The target was L-2-amino-thiazoline-4-carboxylic acid hydrolase from the Terrabacteria group.

Target sequence: MVSRTPDIGSMMENPLRVCLTGGILWLSIYKAAEEKMSEKCFEGMVSASMRSPLVVTAFRGKAKTAFTLKAQYKRAATASLADADRNPFQWNAEVIFGRDAEEYTILYHQCGLCALGRQEGLPHLVPYLCALDTMSVDWMGGRLYRTKTLAAGGDCCDFYICKKGSRWDKERQGK

Starting nanobody, numbered sequentially along the chain: DVQLVESGGGLVQPGGSLRLSCAASESISSRYSMAWYRQGPGEQRELVAVIDTRGGTNYADSVKGRFTISRDNAKNMVYLLMSNLRPEDTAVYYCNRYENGPWGQGTQVTVSS

Computed backbone of the complex, before any changes:
Amino acid sequence: MVSRTPDIGSMMENPLRVCLTGGILWLSIYKAAEEKMSEKCFEGMVSASMRSPLVVTAFRGKAKTAFTLKAQYKRAATASLADADRNPFQWNAEVIFGRDAEEYTILYHQCGLCALGRQEGLPHLVPYLCALDTMSVDWMGGRLYRTKTLAAGGDCCDFYICKKGSRWDKERQGK
Amino acid sequence: DVQLVESGGGLVQPGGSLRLSCAASESISSRYSMAWYRQGPGEQRELVAVIDTRGGTNYADSVKGRFTISRDNAKNMVYLLMSNLRPEDTAVYYCNRYENGPWGQGTQVTVSS
């Protein structure tokens, strides 16, 4: 059981509360197993949970519109730098527009899952949750190019995202 | 609790220029990506231009090359410089911090044929 329920906040205050709720669930299961679950088993559990048909379908449903000007602005409008220092379980992010709507960067300066991992004495498990981001971006029709994460000791998480098969994706692949 | 006030609209001839202004509270404009929308007669409100927290911009295809969004963080202002205006640019223009409002009164731009 997570040692205490973190302050999730409202949709306006914590637009990634679904991610935080998932983290609470997975870390609670790990703690309830009282060291009988290996890190490899934890990794397998979170990966399998993310691959459920309901979750996959939800992300794939976004693929048609994920790389439009409207979607880019929606991400930017929901990102918040406000009050991140007052609520450690909130993501603090900045959306940087690319050369067109088929690429963008999200810089996460604070991550609610990192805060949760620290609270529960399980920060070493957070990278397994970070690994899920590649899958979800792929299902949305994008490709994630990320060089660092807060969970791994970076100064931010640098999510460069582009549309799969676009000229920007090909550029990153050296084509 | 967010207050955004648009100004600078008016009547202009085709080919003319206007500069729209959006005054926002200090905590809003400097911390958020901002956008301009417009709504023409009988039309849905459409996204026209966006600016990120670092001055990066993107535009709808219909205005690319003619409109320029900019911001002055010291003054908590966002601008839309509109050049080579066409009759189809006639609309009420709104600035915005969130994708779906709340909306201010907007500022009317009318491009006479």

Every structure and every effect on binding described here was predicted by computation, and none was measured.

The first round made the mutation N58D in the binder's CDR2, where the asparagine rested against target D100. The calculation strongly disfavored it. No reliable binding pose emerged, perhaps because the new carboxylate would have faced another negative charge. The starting design remained the baseline.

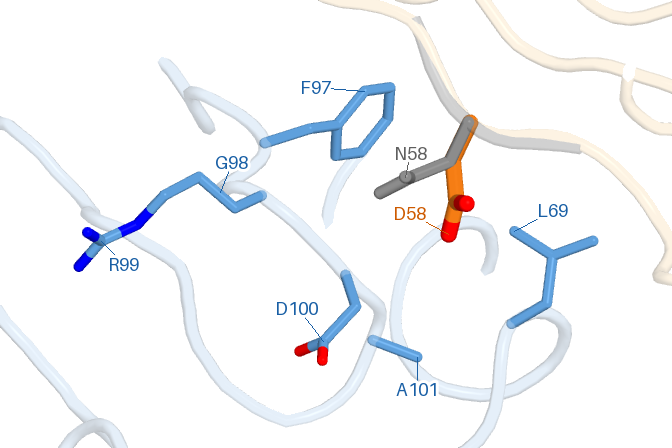
N58D laid onto the earlier pose near target F97, G98 and D100, with the old side chain gray, the new one orange and target residues blue. Throughout, dashed lines are the polar contacts of just the one model drawn; the text follows the consensus of the predictions, so the two can differ.

The second round tested Y98F in CDR3, at a tyrosine that only grazed target Y73 and A77. Predicted affinity decreased, and the mutation was dropped. The nanobody adopted a different pose, with the phenylalanine against target I96. The hydroxyl may have helped to select the original orientation, although it had no evident hydrogen-bond partner on the target.

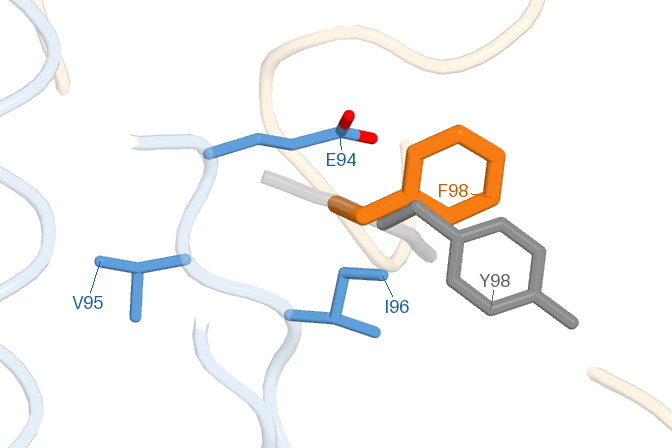
Y98F beside target E94, V95 and I96, with the old binder laid onto the new pose.

Next came I28T in CDR1, at an isoleucine with no persistent target contact. Predicted affinity fell sharply, leaving the baseline unchanged. The variant could not be placed on the target with confidence, a result the contacts did not explain.

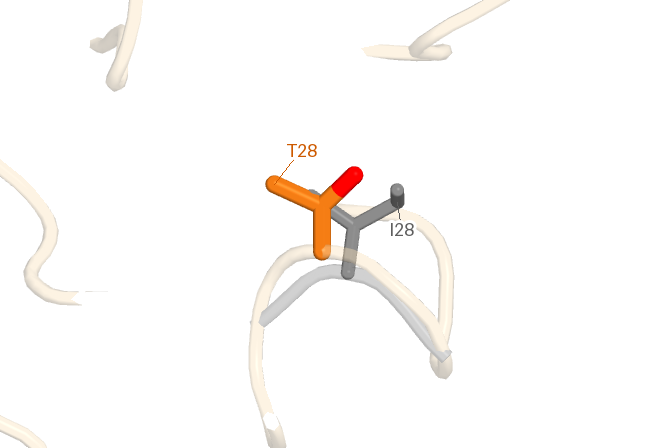
I28T laid onto the earlier pose, with no target residue close enough to draw.

In the fourth round, E99W replaced a CDR3 glutamate that lay against target K74. This mutation was heavily disfavored by the calculation and was not kept. The complex had no dependable pose. Tryptophan adds bulk and removes a negative charge that plausibly complemented the lysine, and either change could have mattered.

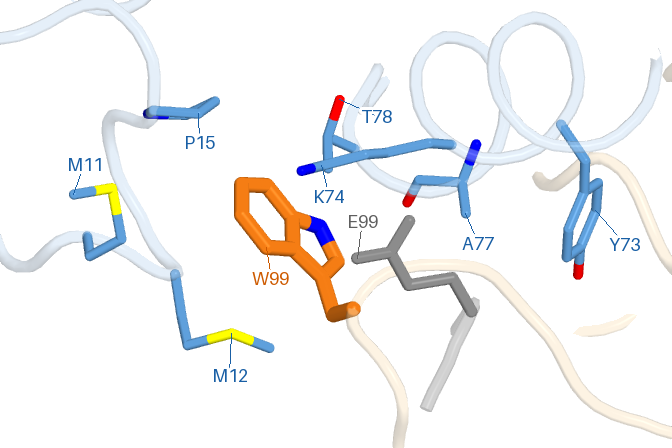
E99W laid onto the earlier pose, among target residues including Y73, K74 and A77.

R97Q altered another CDR3 residue, whose backbone formed a hydrogen bond with target Y73. A large decrease in predicted affinity followed, so the arginine stayed. The model found no convincing pose. Since glutamine offers the same backbone groups, the hydrogen bond alone could not account for this, and the arginine may instead have supported the shape of the loop.

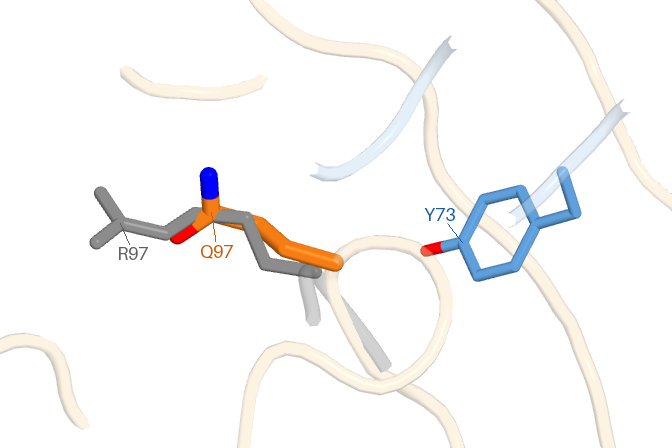
R97Q laid onto the earlier pose beside target Y73.

The sixth round returned to the binder's asparagine next to target D100, this time with N58I. The calculation disfavored it by a wide margin, and it was discarded. Again the pose was uncertain. Because isoleucine is uncharged, repulsion could not explain both substitutions at this position. More likely the site suited a neutral amide, which can donate hydrogen bonds from its side chain as neither aspartate nor isoleucine can.

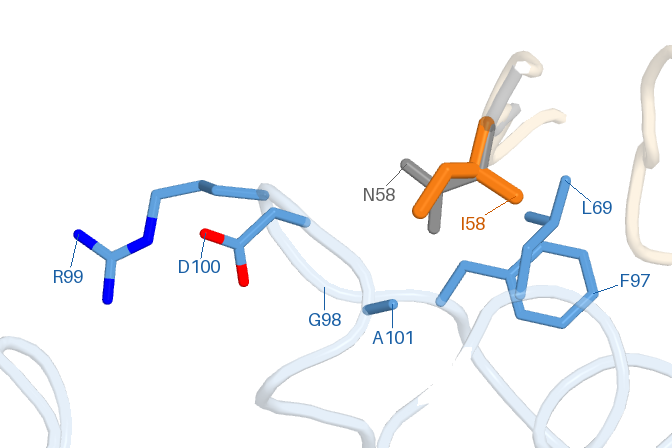
N58I laid onto the earlier pose near target F97, G98 and D100.

E99G removed the binder side chain that lay against target K74. Predicted affinity dropped steeply, and the baseline stood. No trustworthy pose was obtained. With both a very large and a minimal replacement disfavored, the simplest inference was that the glutamate itself mattered, probably through its charge, though glycine could also have loosened CDR3.

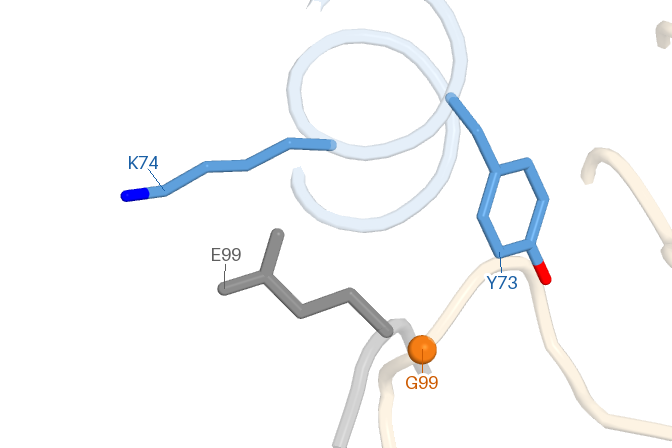
E99G laid onto the earlier pose beside target Y73 and K74.

The eighth round introduced R54K in CDR2, where the arginine formed a salt bridge with target E94 and leaned on target I96. The calculation disfavored the lysine, which was not retained. The pose shifted, and the lysine instead touched target D100 and formed a salt bridge there. Positive charge alone thus seemed insufficient: arginine's longer reach and flat guanidinium group probably let it engage the acid and the neighboring hydrophobic residue together.

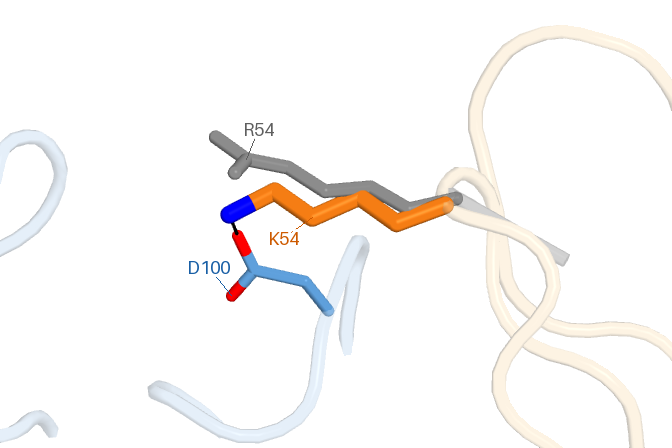
R54K beside target D100, with the old binder laid onto the new pose.

T53E changed the adjacent CDR2 threonine, which was hydrogen-bonded to target E94. Predicted affinity decreased greatly, and the starting design was still the baseline. The variant lacked a credible pose. A small hydrogen-bond donor had become a longer acid next to another acid, so repulsion and loss of the bond were both plausible causes.

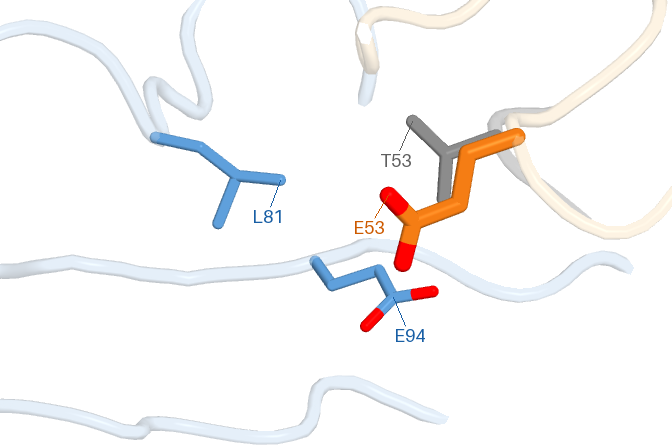
T53E laid onto the earlier pose near target L81 and E94.

The tenth round tested Y32K in CDR1, where the tyrosine lightly brushed target A79, S80 and A82. Predicted affinity increased, and this variant became the baseline. The lysine lay against target S80 and formed a hydrogen bond to its backbone. Elsewhere, binder Y98 gained contact with target L81, while binder S33 lost its contact with target A76. S80 sits near the end of a helix, where exposed backbone carbonyls can accept hydrogen bonds, and a flexible, positively charged side chain probably suited that setting better than an aromatic ring.

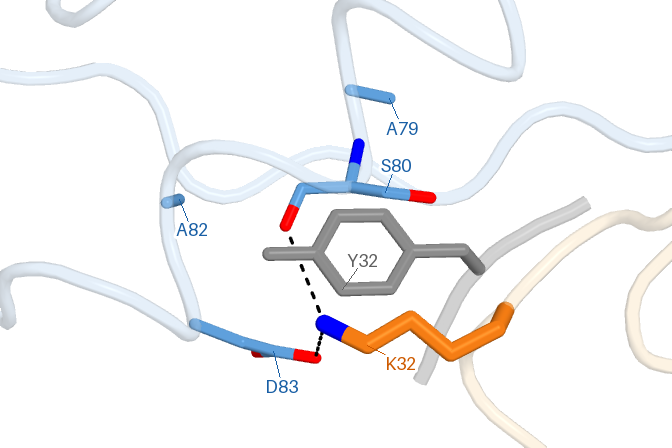
Y32K beside target A79, S80, A82 and D83.

On this background, T57S trimmed a methyl group from a CDR2 residue that scarcely reached target G98. The calculation favored it, and the baseline now carried both Y32K and T57S. The serine touched target G98 just as faintly, so the contacts did not explain the gain. A subtle adjustment of CDR2 was one possibility.

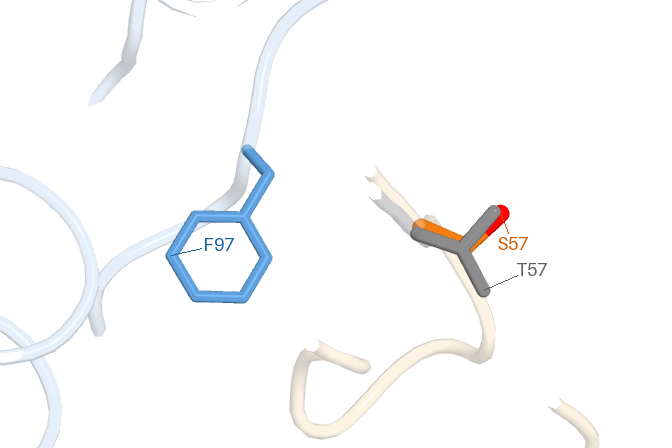
T57S near target F97.

The twelfth round made D52S in CDR2, at an aspartate that sat against target I96 and F97 and was hydrogen-bonded to the F97 backbone. The result was a large loss of predicted affinity, and the aspartate was kept. Serine still touched target F97 but had neither the hydrogen bond nor the contact with I96. It was probably too short to reach the backbone of this target strand as the carboxylate had.

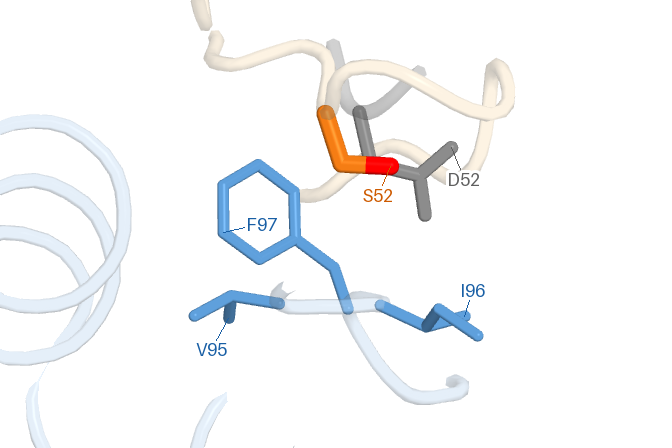
D52S beside target V95, I96 and F97.

A35I enlarged a CDR1 alanine that lay against target Y73. It was strongly disfavored by the calculation, and the baseline did not change. No pose could be assigned with confidence. Binder Y37, L47 and V50 also gathered around that tyrosine, so a branched side chain likely crowded the space the ring occupied.

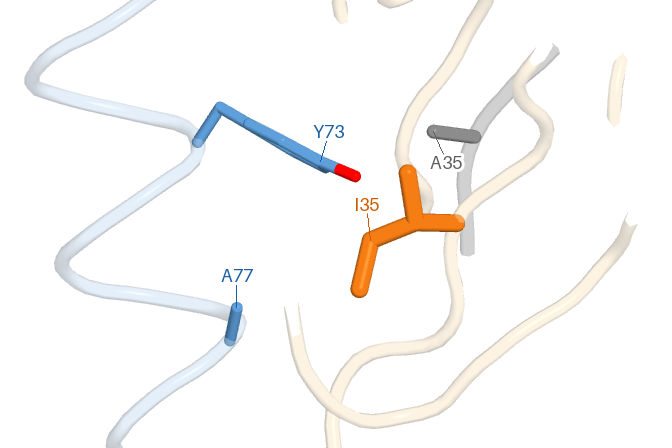
A35I beside target Y73 and A77.

The fourteenth round repeated I28T, now alongside Y32K and T57S, with the isoleucine still making no lasting target contact. Predicted affinity was essentially unchanged, and the mutation was not adopted. The threonine also stayed clear of the target, while binder K32 no longer packed against target S80, nor binder Y98 against target L81. Those two packing contacts therefore appeared dispensable. The contrast with the same mutation in the starting design suggested that this baseline was more tolerant of changes in CDR1.

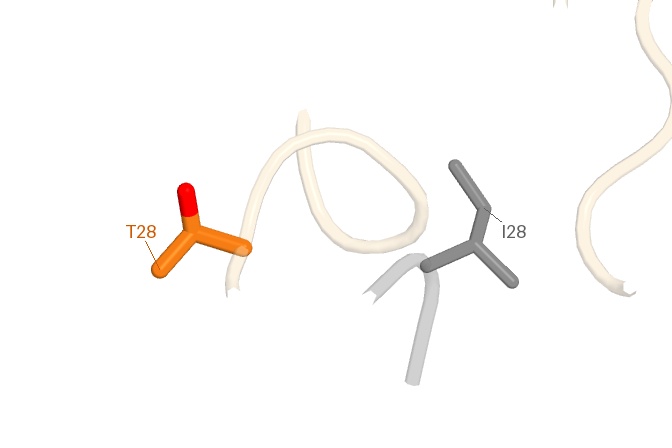
I28T with the old binder laid onto the new pose and no target residue close enough to draw.

Y59D replaced a CDR2 tyrosine that only skimmed target L69. The calculation was about indifferent to it, and the baseline was retained. The aspartate made similarly marginal contact with L69, suggesting that this position contributed little to the interface.

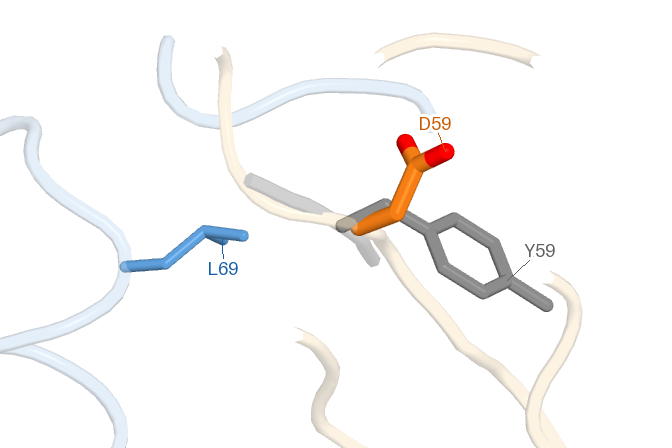
Y59D near target L69.

The best design overall carried Y32K and T57S. Its predicted affinity was far higher than that of the starting nanobody, and its interface was modelled with confidence.

Final sequence: DVQLVESGGGLVQPGGSLRLSCAASESISSRKSMAWYRQGPGEQRELVAVIDTRGGSNYADSVKGRFTISRDNAKNMVYLLMSNLRPEDTAVYYCNRYENGPWGQGTQVTVSS

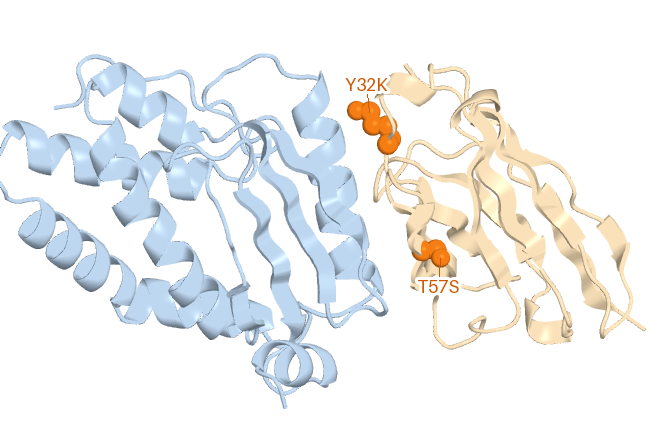
The whole final complex, with the target pale blue, the binder pale orange and the side chains that differ from the start as orange spheres.

Taken together, the predictions favored a binder that fitted closely around target Y73 and made specific polar contacts with the neighboring strand and loop. Binder A35, Y37, L47, V50 and N96 surrounded that tyrosine, with N96 also hydrogen-bonding to it, and L47 and V50 extended the hydrophobic contact to target L69. Of these binder positions only 35 was varied, and there the small alanine was preferred.

In CDR2, the calculation favored an aspartate at 52 to reach the backbone of target F97, a small hydroxyl-bearing residue at 53 and an arginine at 54 to engage target E94, and serine over threonine at 57. It also preferred an amide at 58, which in the final model was hydrogen-bonded to the backbone of target G98 and D100. Along the target helix, it favored lysine at binder position 32 for the backbone of S80 and glutamate at binder position 99 beside K74. Binder R97 and Y98 were best left in place, for reasons the contacts did not settle.

The predictions argued against added bulk beside target Y73, acids facing target E94 or D100, and replacements that stripped the polar group from an established contact. Even conservative substitutions, such as lysine for arginine or phenylalanine for tyrosine, could shift the modelled pose and lower predicted affinity.